The binder covers a surface of a bacterial YopX family protein where exposed strand side chains meet a hydrophobic stretch near the C-terminus, with polar and charged residues around the rim. All structures and binding outcomes here are computed, and none has been measured.

Target sequence: MRKIIFRAKKTADKEWVLGGYVQAIQTDKETGFNKDTHFVMENNGLANEVDPETVCQYTGLTDKNGRKIFEGDICDFSVFDYNGSDTKYKGVVVYTGSRFMLWKSEKSEYYGSDGGFDLDWVVGQDDEFEIIGNIFYNPELIGD

Starting binder, a nanobody numbered sequentially along its chain: EVQLVESGGGLVQAGGSLRLSCVASGITRPPFLMAWYRQPPGNERDWVATIIGDATVYADSVKGRFTVSRDNAKNTLYLQMNSLEPEDTATYYCWDSHRDIWGQGTLVTVSS

Computed backbone of the complex, before any changes:
Amino acid sequence: MRKIIFRAKKTADKEWVLGGYVQAIQTDKETGFNKDTHFVMENNGLANEVDPETVCQYTGLTDKNGRKIFEGDICDFSVFDYNGSDTKYKGVVVYTGSRFMLWKSEKSEYYGSDGGFDLDWVVGQDDEFEIIGNIFYNPELIGD
Amino acid sequence: EVQLVESGGGLVQAGGSLRLSCVASGITRPPFLMAWYRQPPGNERDWVATIIGDATVYADSVKGRFTVSRDNAKNTLYLQMNSLEPEDTATYYCWDSHRDIWGQGTLVTVSS
């Protein structure tokens, strides 16, 4: 079973936190309106309210350095053809509701959605797959 | 249940401008990445522009002429297209990375 881990920015201090993710819908008993609140639970049981736009799930995969690959990571990778020649890409890890993929601006030679590769397949065929940043700290990298 | 609806396409003279909108319904948080693609008549779908958080990236053919933006409160993605050229003629689609869904498209025709 893949470990279920998330990272997100805390609303209180904008620091990143790692743990279990809980989306809570709370009803205000006086007004009846619902509030949609997002938390990341650390191993010590602390619940941290987080910005939902920064919630990144762990893919279950690691890069060449053993680093856990998360949604929003910016990665360098190669796709190898039949002859063993490679094409190098820079892509962003995104979740598509059923799978993780690497979005990139160039058209793909391989089957998949326009602009992307299946993450599991890429990592399986590229031993040099490497996280080089993420969209929250290194947004300038996606423009290269 | 989740739908993307593009609008704002039409016929415009070369050098003109259009603003496309893509409204998302049925979502509770904005996706990390939304993108515009276009399909010229008789051709494959090509990437145009992407927004991730506050960062934007453009295809070389539209850089300086097109601007992508979004309003997360309205779940709407925009494409401002200026200095339009006949080669910009295409059906324009928006894409929601979180759900891997596309809109039905809006046709832009640029006449010379």

In the starting model, the binder's CDR1 lies against target E53, V94, W103 and F136. CDR2 covers target I135, P139 and I142, CDR3 follows the target's Y95 to G97, and the framework also reaches target W103. Each variant is built from and compared with the reference, the best design so far.

## Variant 1: positions 50 and 97

With T to D at position 50 and S to G at position 97, the variant is predicted to be a poorer binder. In the reference, binder T50 rests against target W103 and binder S97 against target V94. The variant cannot be placed reliably, so its contacts are unknown. A charge beside the indole or the loss of a side chain could each be responsible.

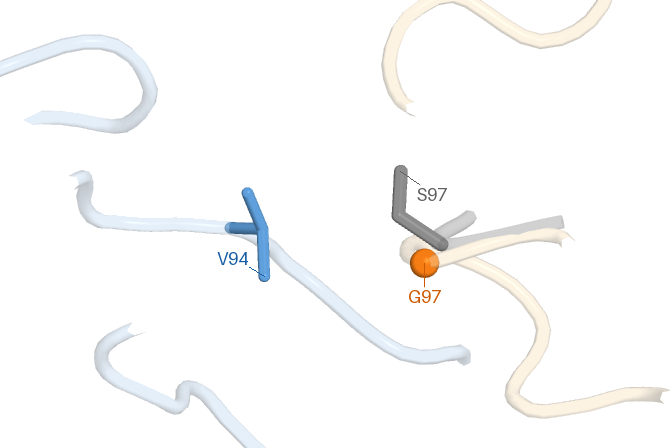
S to G at position 97 near target V94, laid onto the reference pose, with the old side chain gray, the new orange and the target blue. The close-ups each come from a single predicted structure, whose polar contacts are dashed; a bond that most other predictions lack is treated as absent in the text.

## Variant 2: position 55

For A to M at position 55, the predicted binding outlook is negative. Binder A55 sits against target P139 and I142, and with methionine no dependable pose emerges. I infer that this spot suits a short side chain.

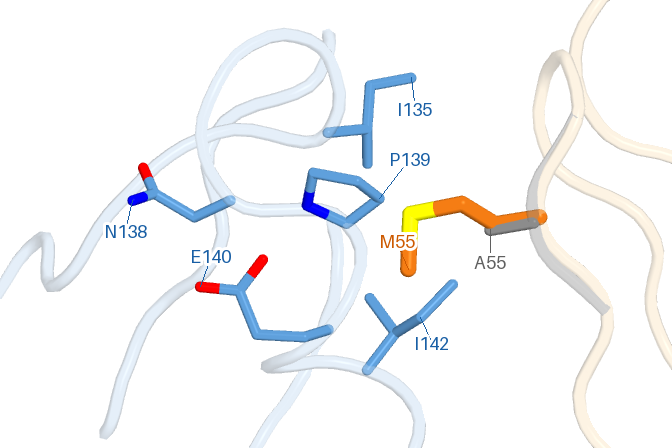
A to M at position 55, laid onto the reference pose, near target I135, P139 and I142.

## Variant 3: positions 29 and 99

According to the model, R to S at position 29 with R to Q at position 99 decreases binding. Binder R29 only grazes target P52 and V55, and binder R99 grazes target T96. The variant's placement is uncertain, and such light contacts do not explain the loss.

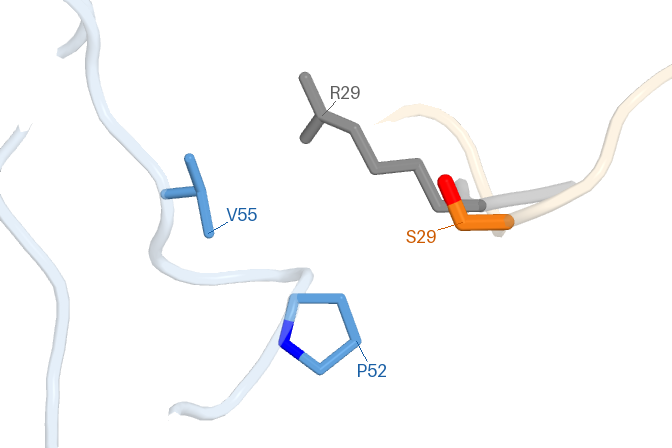
R to S at position 29, laid onto the reference pose, near target P52 and V55.

## Variant 4: positions 29 and 98

Introduced together, R to T at position 29 and H to W at position 98 are a predicted setback. Besides R29's light contacts, the reference has binder H98 against target Y95, with a backbone hydrogen bond to target G97. The variant finds no convincing pose. Tryptophan might crowd that loop, but the arginine is gone too.

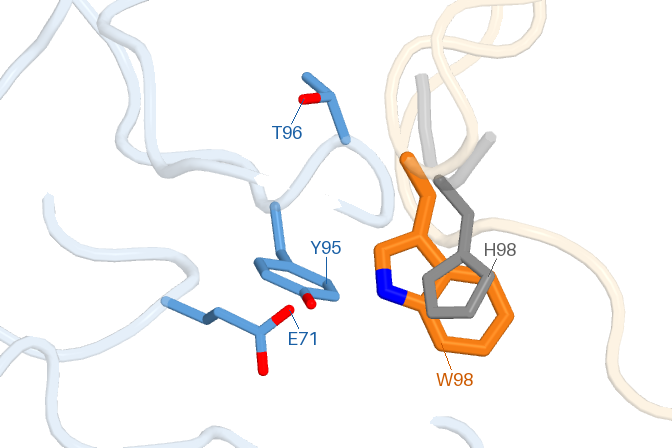
H to W at position 98, laid onto the reference pose, near target E71, Y95 and T96.

## Variant 5: positions 99 and 100

The variant with R to Y at position 99 and D to Q at position 100 is judged worse in predicted binding. Binder D100 leans on target T96, which binder R99 just brushes. Both edits remove a charge, but without a trustworthy pose I cannot say which matters.

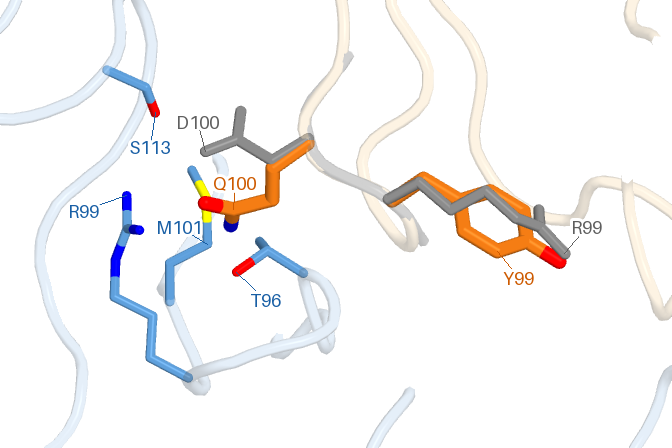
R to Y at position 99 and D to Q at position 100, laid onto the reference pose, near target T96, R99, M101 and S113.

## Variant 6: positions 30 and 100

After P to Y at position 30 and D to Y at position 100, predicted binding is tentatively reduced. Binder P30 meets target E53 and binder D100 meets target T96, while the variant's contacts are unresolved. Adding two large rings and losing proline's backbone restraint could disturb either loop.

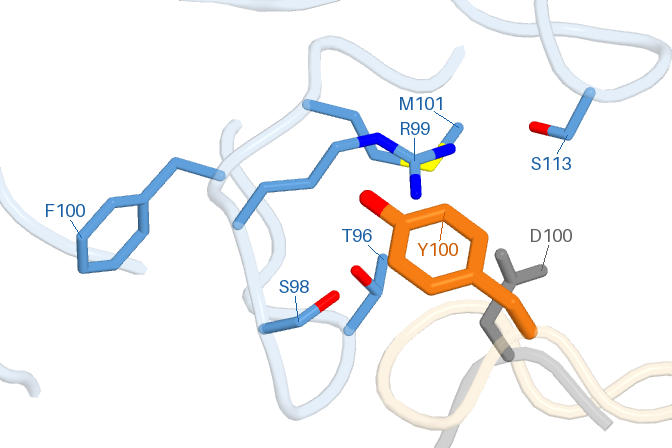
D to Y at position 100, laid onto the reference pose, near target T96, R99 and F100.

## Variant 7: positions 33 and 55

With L to W at position 33 and A to E at position 55, the variant is modelled as a compromised binder. Binder L33 spans target V94 and W103, and binder A55 touches target P139 and I142. No pose is secure afterwards. Tryptophan may be too bulky, or glutamate too long and charged for its nonpolar neighbours.

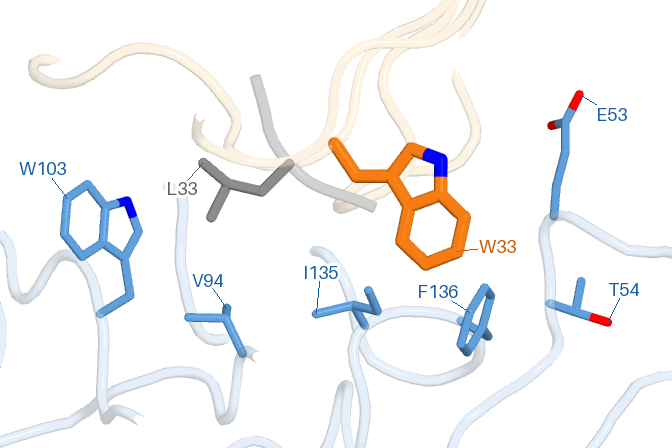
L to W at position 33, with target V94, W103, I135 and F136.

## Variant 8: positions 52 and 97

For I to L at position 52 with S to W at position 97, the computed outlook is negative. Binder I52 contacts target I135 and I142, and binder S97 contacts target V94. The variant does not settle convincingly. Tryptophan is the more drastic edit, but leucine's different branching could also matter.

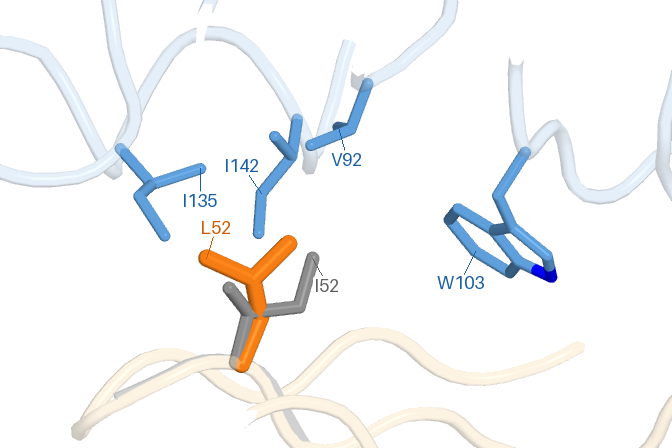
I to L at position 52, laid onto the reference pose, near target V92, W103, I135 and I142.

## Variant 9: position 52

The model suggests that I to K at position 52 decreases binding. Binder I52 lies against target I135 and I142, whereas the lysine variant has no reliable placement. Presumably these hydrocarbon side chains offer nothing to compensate a charge.

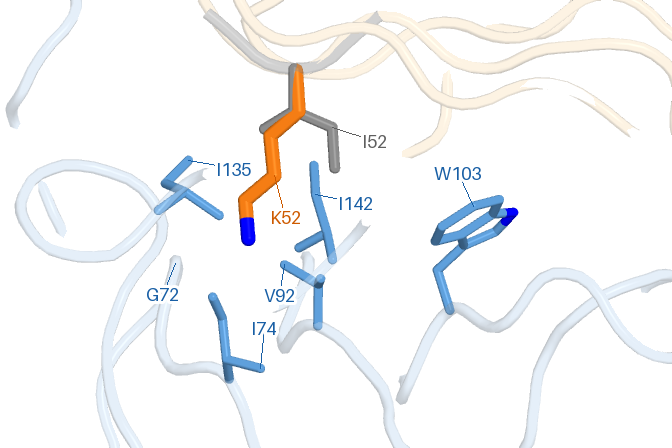
I to K at position 52, laid onto the reference pose, near target V92, W103, I135 and I142.

## Variant 10: position 54

Introduced alone, D to P at position 54 is a large predicted improvement. Binder D54 has no persistent contact, whereas proline nestles against target I135, F136 and P139. A nonpolar ring likely suits this patch better than a carboxylate, and may also stiffen CDR2.

Elsewhere, binder V57 reaches target W103 and binder S97 gains a backbone hydrogen bond with target T96. Binder I52 loses target I135 and I142, and binder Y37 loses its hydrogen bond to target D114. This variant becomes the reference.

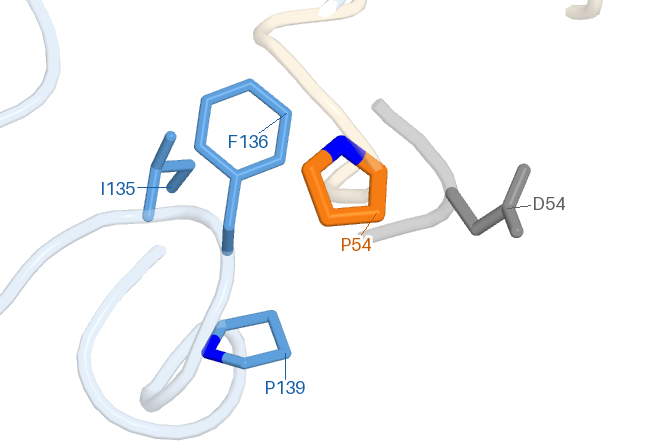
D to P at position 54, with target I135, F136 and P139.

## Variant 11: positions 58 and 99

The variant with Y to R at position 58 and R to N at position 99 is judged better in predicted binding. Binder R58 keeps tyrosine's backbone hydrogen bond to target D144 and adds a salt bridge, while binder K63 loses its own bridge to that aspartate. Binder W47 gains target Y110, and binder V57 gains target I142. Position 99 has no lasting contact either way, so the new bridge is a plausible cause, though it is not isolated. Both edits are carried forward.

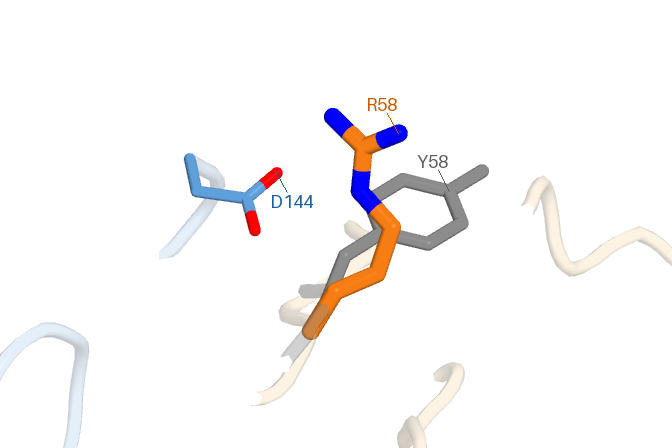
Y to R at position 58, with target D144.

## Variant 12: position 27

After I to R at position 27, predicted binding is tentatively unchanged. Neither side chain engages the target consistently, and losing the contact between binder W47 and target Y110 has no evident cost. The reference stays.

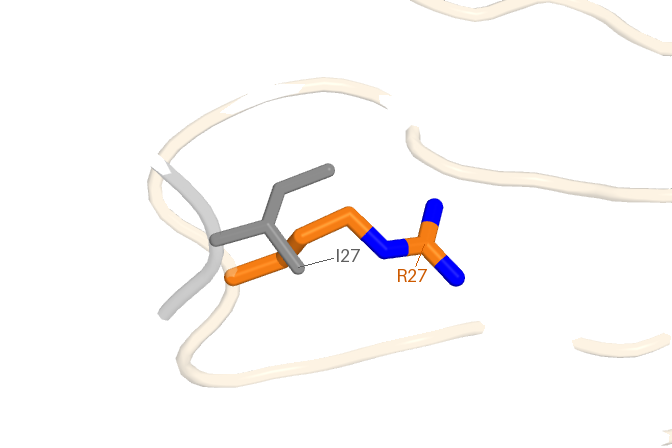
I to R at position 27, with no target residue close enough to draw.

## Variant 13: positions 53 and 56

With G to P at position 53 and T to S at position 56, the variant is expected to bind less well. Binder G53 skims target F136, and proline adds only glancing contacts with target E53 and I135. Binder S56 preserves the backbone hydrogen bond to target D144.

The binder's framework gains a salt bridge to target K107, and its W47 moves from target Y110 to W103 and S105. However, binder P54 loses target I135 and binder V57 loses target I142. Replacing glycine may distort CDR2, although serine could contribute.

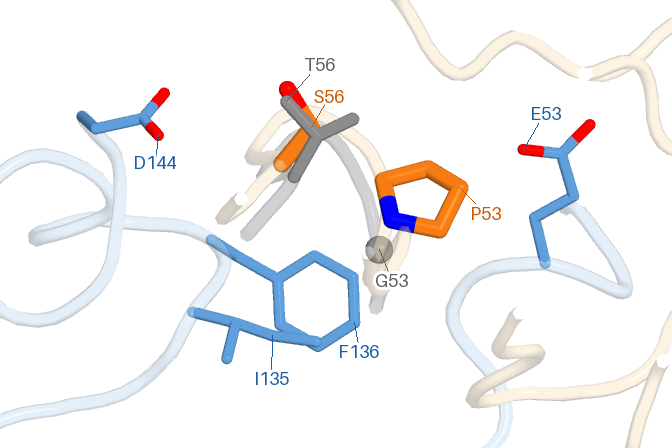
G to P at position 53 and T to S at position 56, with target E53, I135, F136 and D144.

## Variant 14: positions 27 and 32

For I to R at position 27 with F to L at position 32, the predicted outlook is positive. Binder F32 contacts target G72 and F136, while leucine keeps F136 and exchanges G72 for V94. Binder R27 still makes no lasting contact, and binder W47 again loses target Y110. Since the arginine alone is neutral, the gain probably comes from leucine fitting better between two hydrophobic residues. Both edits enter the reference.

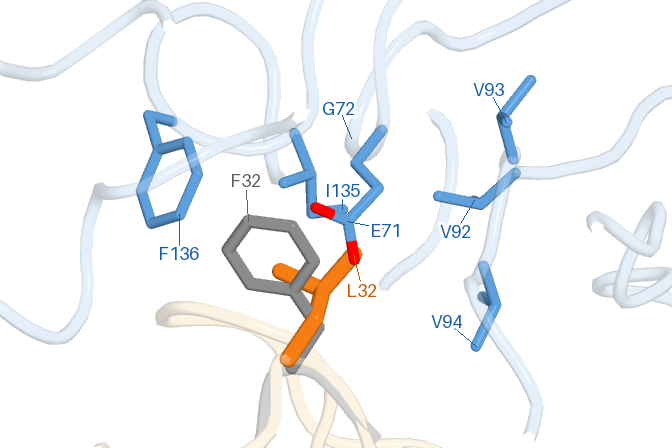
F to L at position 32, with target G72, V94 and F136.

## Variant 15: position 33

According to the model, L to H at position 33 decreases binding. Histidine retains leucine's contacts with target V94 and W103. Binder L32 even gains target E71, and binder W95 and S97 gain contacts with target T96. The contacts do not explain the loss, but a flat, polar ring may match this spot less well.

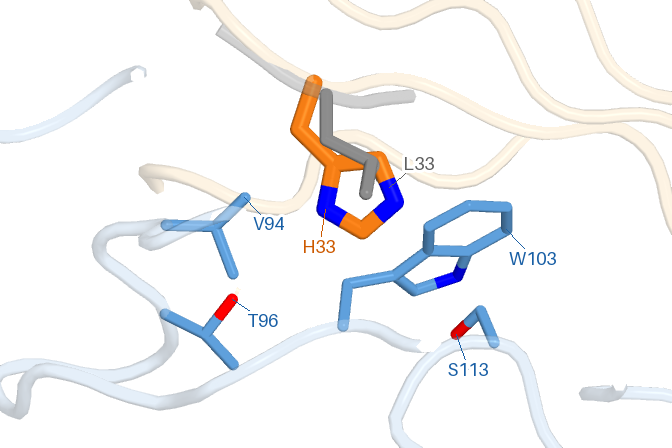
L to H at position 33, with target V94, T96 and W103.

## Variant 16: position 33

Introduced here, L to I at position 33 is a large predicted setback. Isoleucine still touches target V94 and W103, but binder A55 loses target I135. That seems little for so large a drop. Since isoleucine is also hydrophobic, I suspect leucine's particular shape matters.

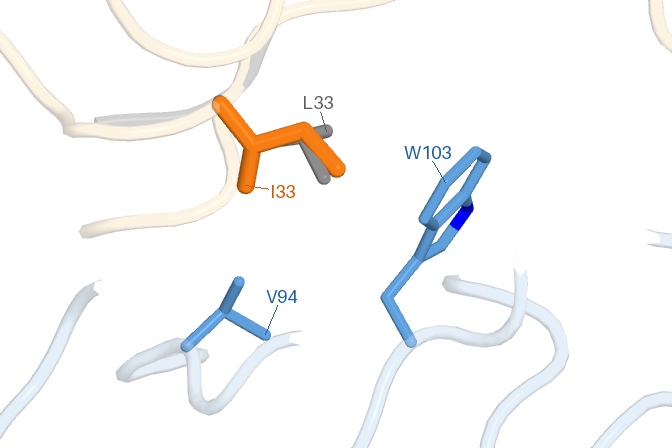
L to I at position 33, with target V94 and W103.

## Variant 17: positions 52 and 53

The variant with I to Y at position 52 and G to R at position 53 is judged far worse in predicted binding. Binder I52 now lies against target V92 and I135, and tyrosine keeps both and adds I142. Binder R53 forms a salt bridge with target E53, where glycine only skimmed target F136. These added contacts do not explain the result; either larger residue might strain CDR2.

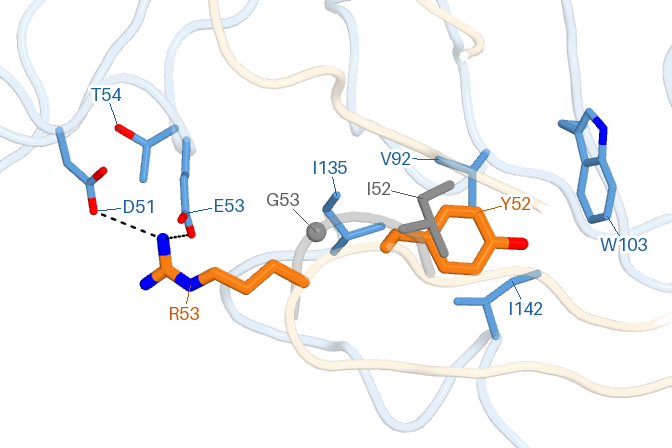
I to Y at position 52 and G to R at position 53, with target E53, V92, I135 and I142.

## Variant 18: positions 52 and 100

After I to V at position 52 and D to S at position 100, predicted binding is tentatively much reduced. Binder V52 keeps isoleucine's contacts with target V92 and I135, and binder S100 brushes target T96, where aspartate now has no stable contact. Valine may underfill its space, but the lost aspartate could matter too.

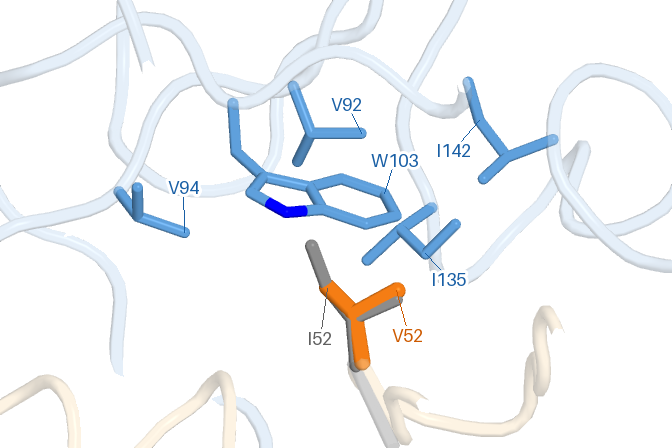
I to V at position 52, with target V92, V94, W103, I135 and I142.

## The resulting design

The best design is variant 14, which carries R27, L32, P54, R58 and N99. It has a confidently modelled interface and is predicted to bind far better than the start.

Final sequence: EVQLVESGGGLVQAGGSLRLSCVASGRTRPPLLMAWYRQPPGNERDWVATIIGPATVRADSVKGRFTVSRDNAKNTLYLQMNSLEPEDTATYYCWDSHNDIWGQGTLVTVSS

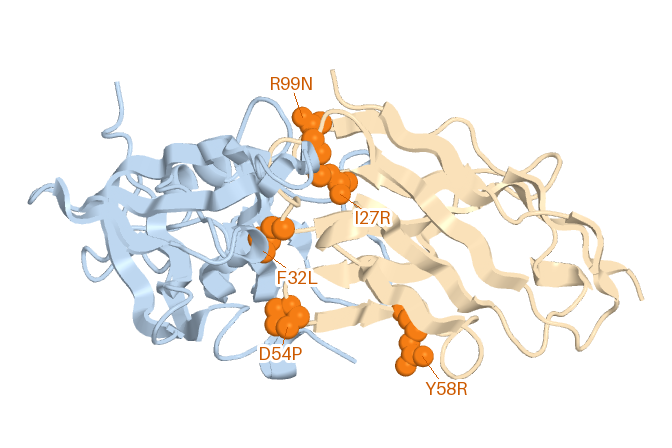
The whole final complex, target pale blue and binder pale orange, with side chains that differ from the start as orange spheres.

## What this target wants

The predictions favor a closely fitted hydrophobic centre. That means leucines at binder positions 32 and 33 over target V94, W103 and F136, and isoleucine at 52 against target V92 and I135. Proline at 54 and a small alanine at 55 cover target I135 and P139, while binder T50 meets target W103 and binder V57 meets target I142.

The rim favors polar partners. Binder R58 pairs with target D144, binder R29 with target E71 and binder N72 with target E53, while binder T56 and H98 make backbone hydrogen bonds to target D144 and G97. Position 27 tolerates either isoleucine or arginine.

The models argue against charge at 52, a long side chain at 55, and even a conservative swap at 33. Binder G53 and D100 are also best kept, although the evidence for them comes only from paired edits. Extra contacts alone are a poor guide here, and the predictions appear to favor side chains whose shape and polarity match the surface beneath them.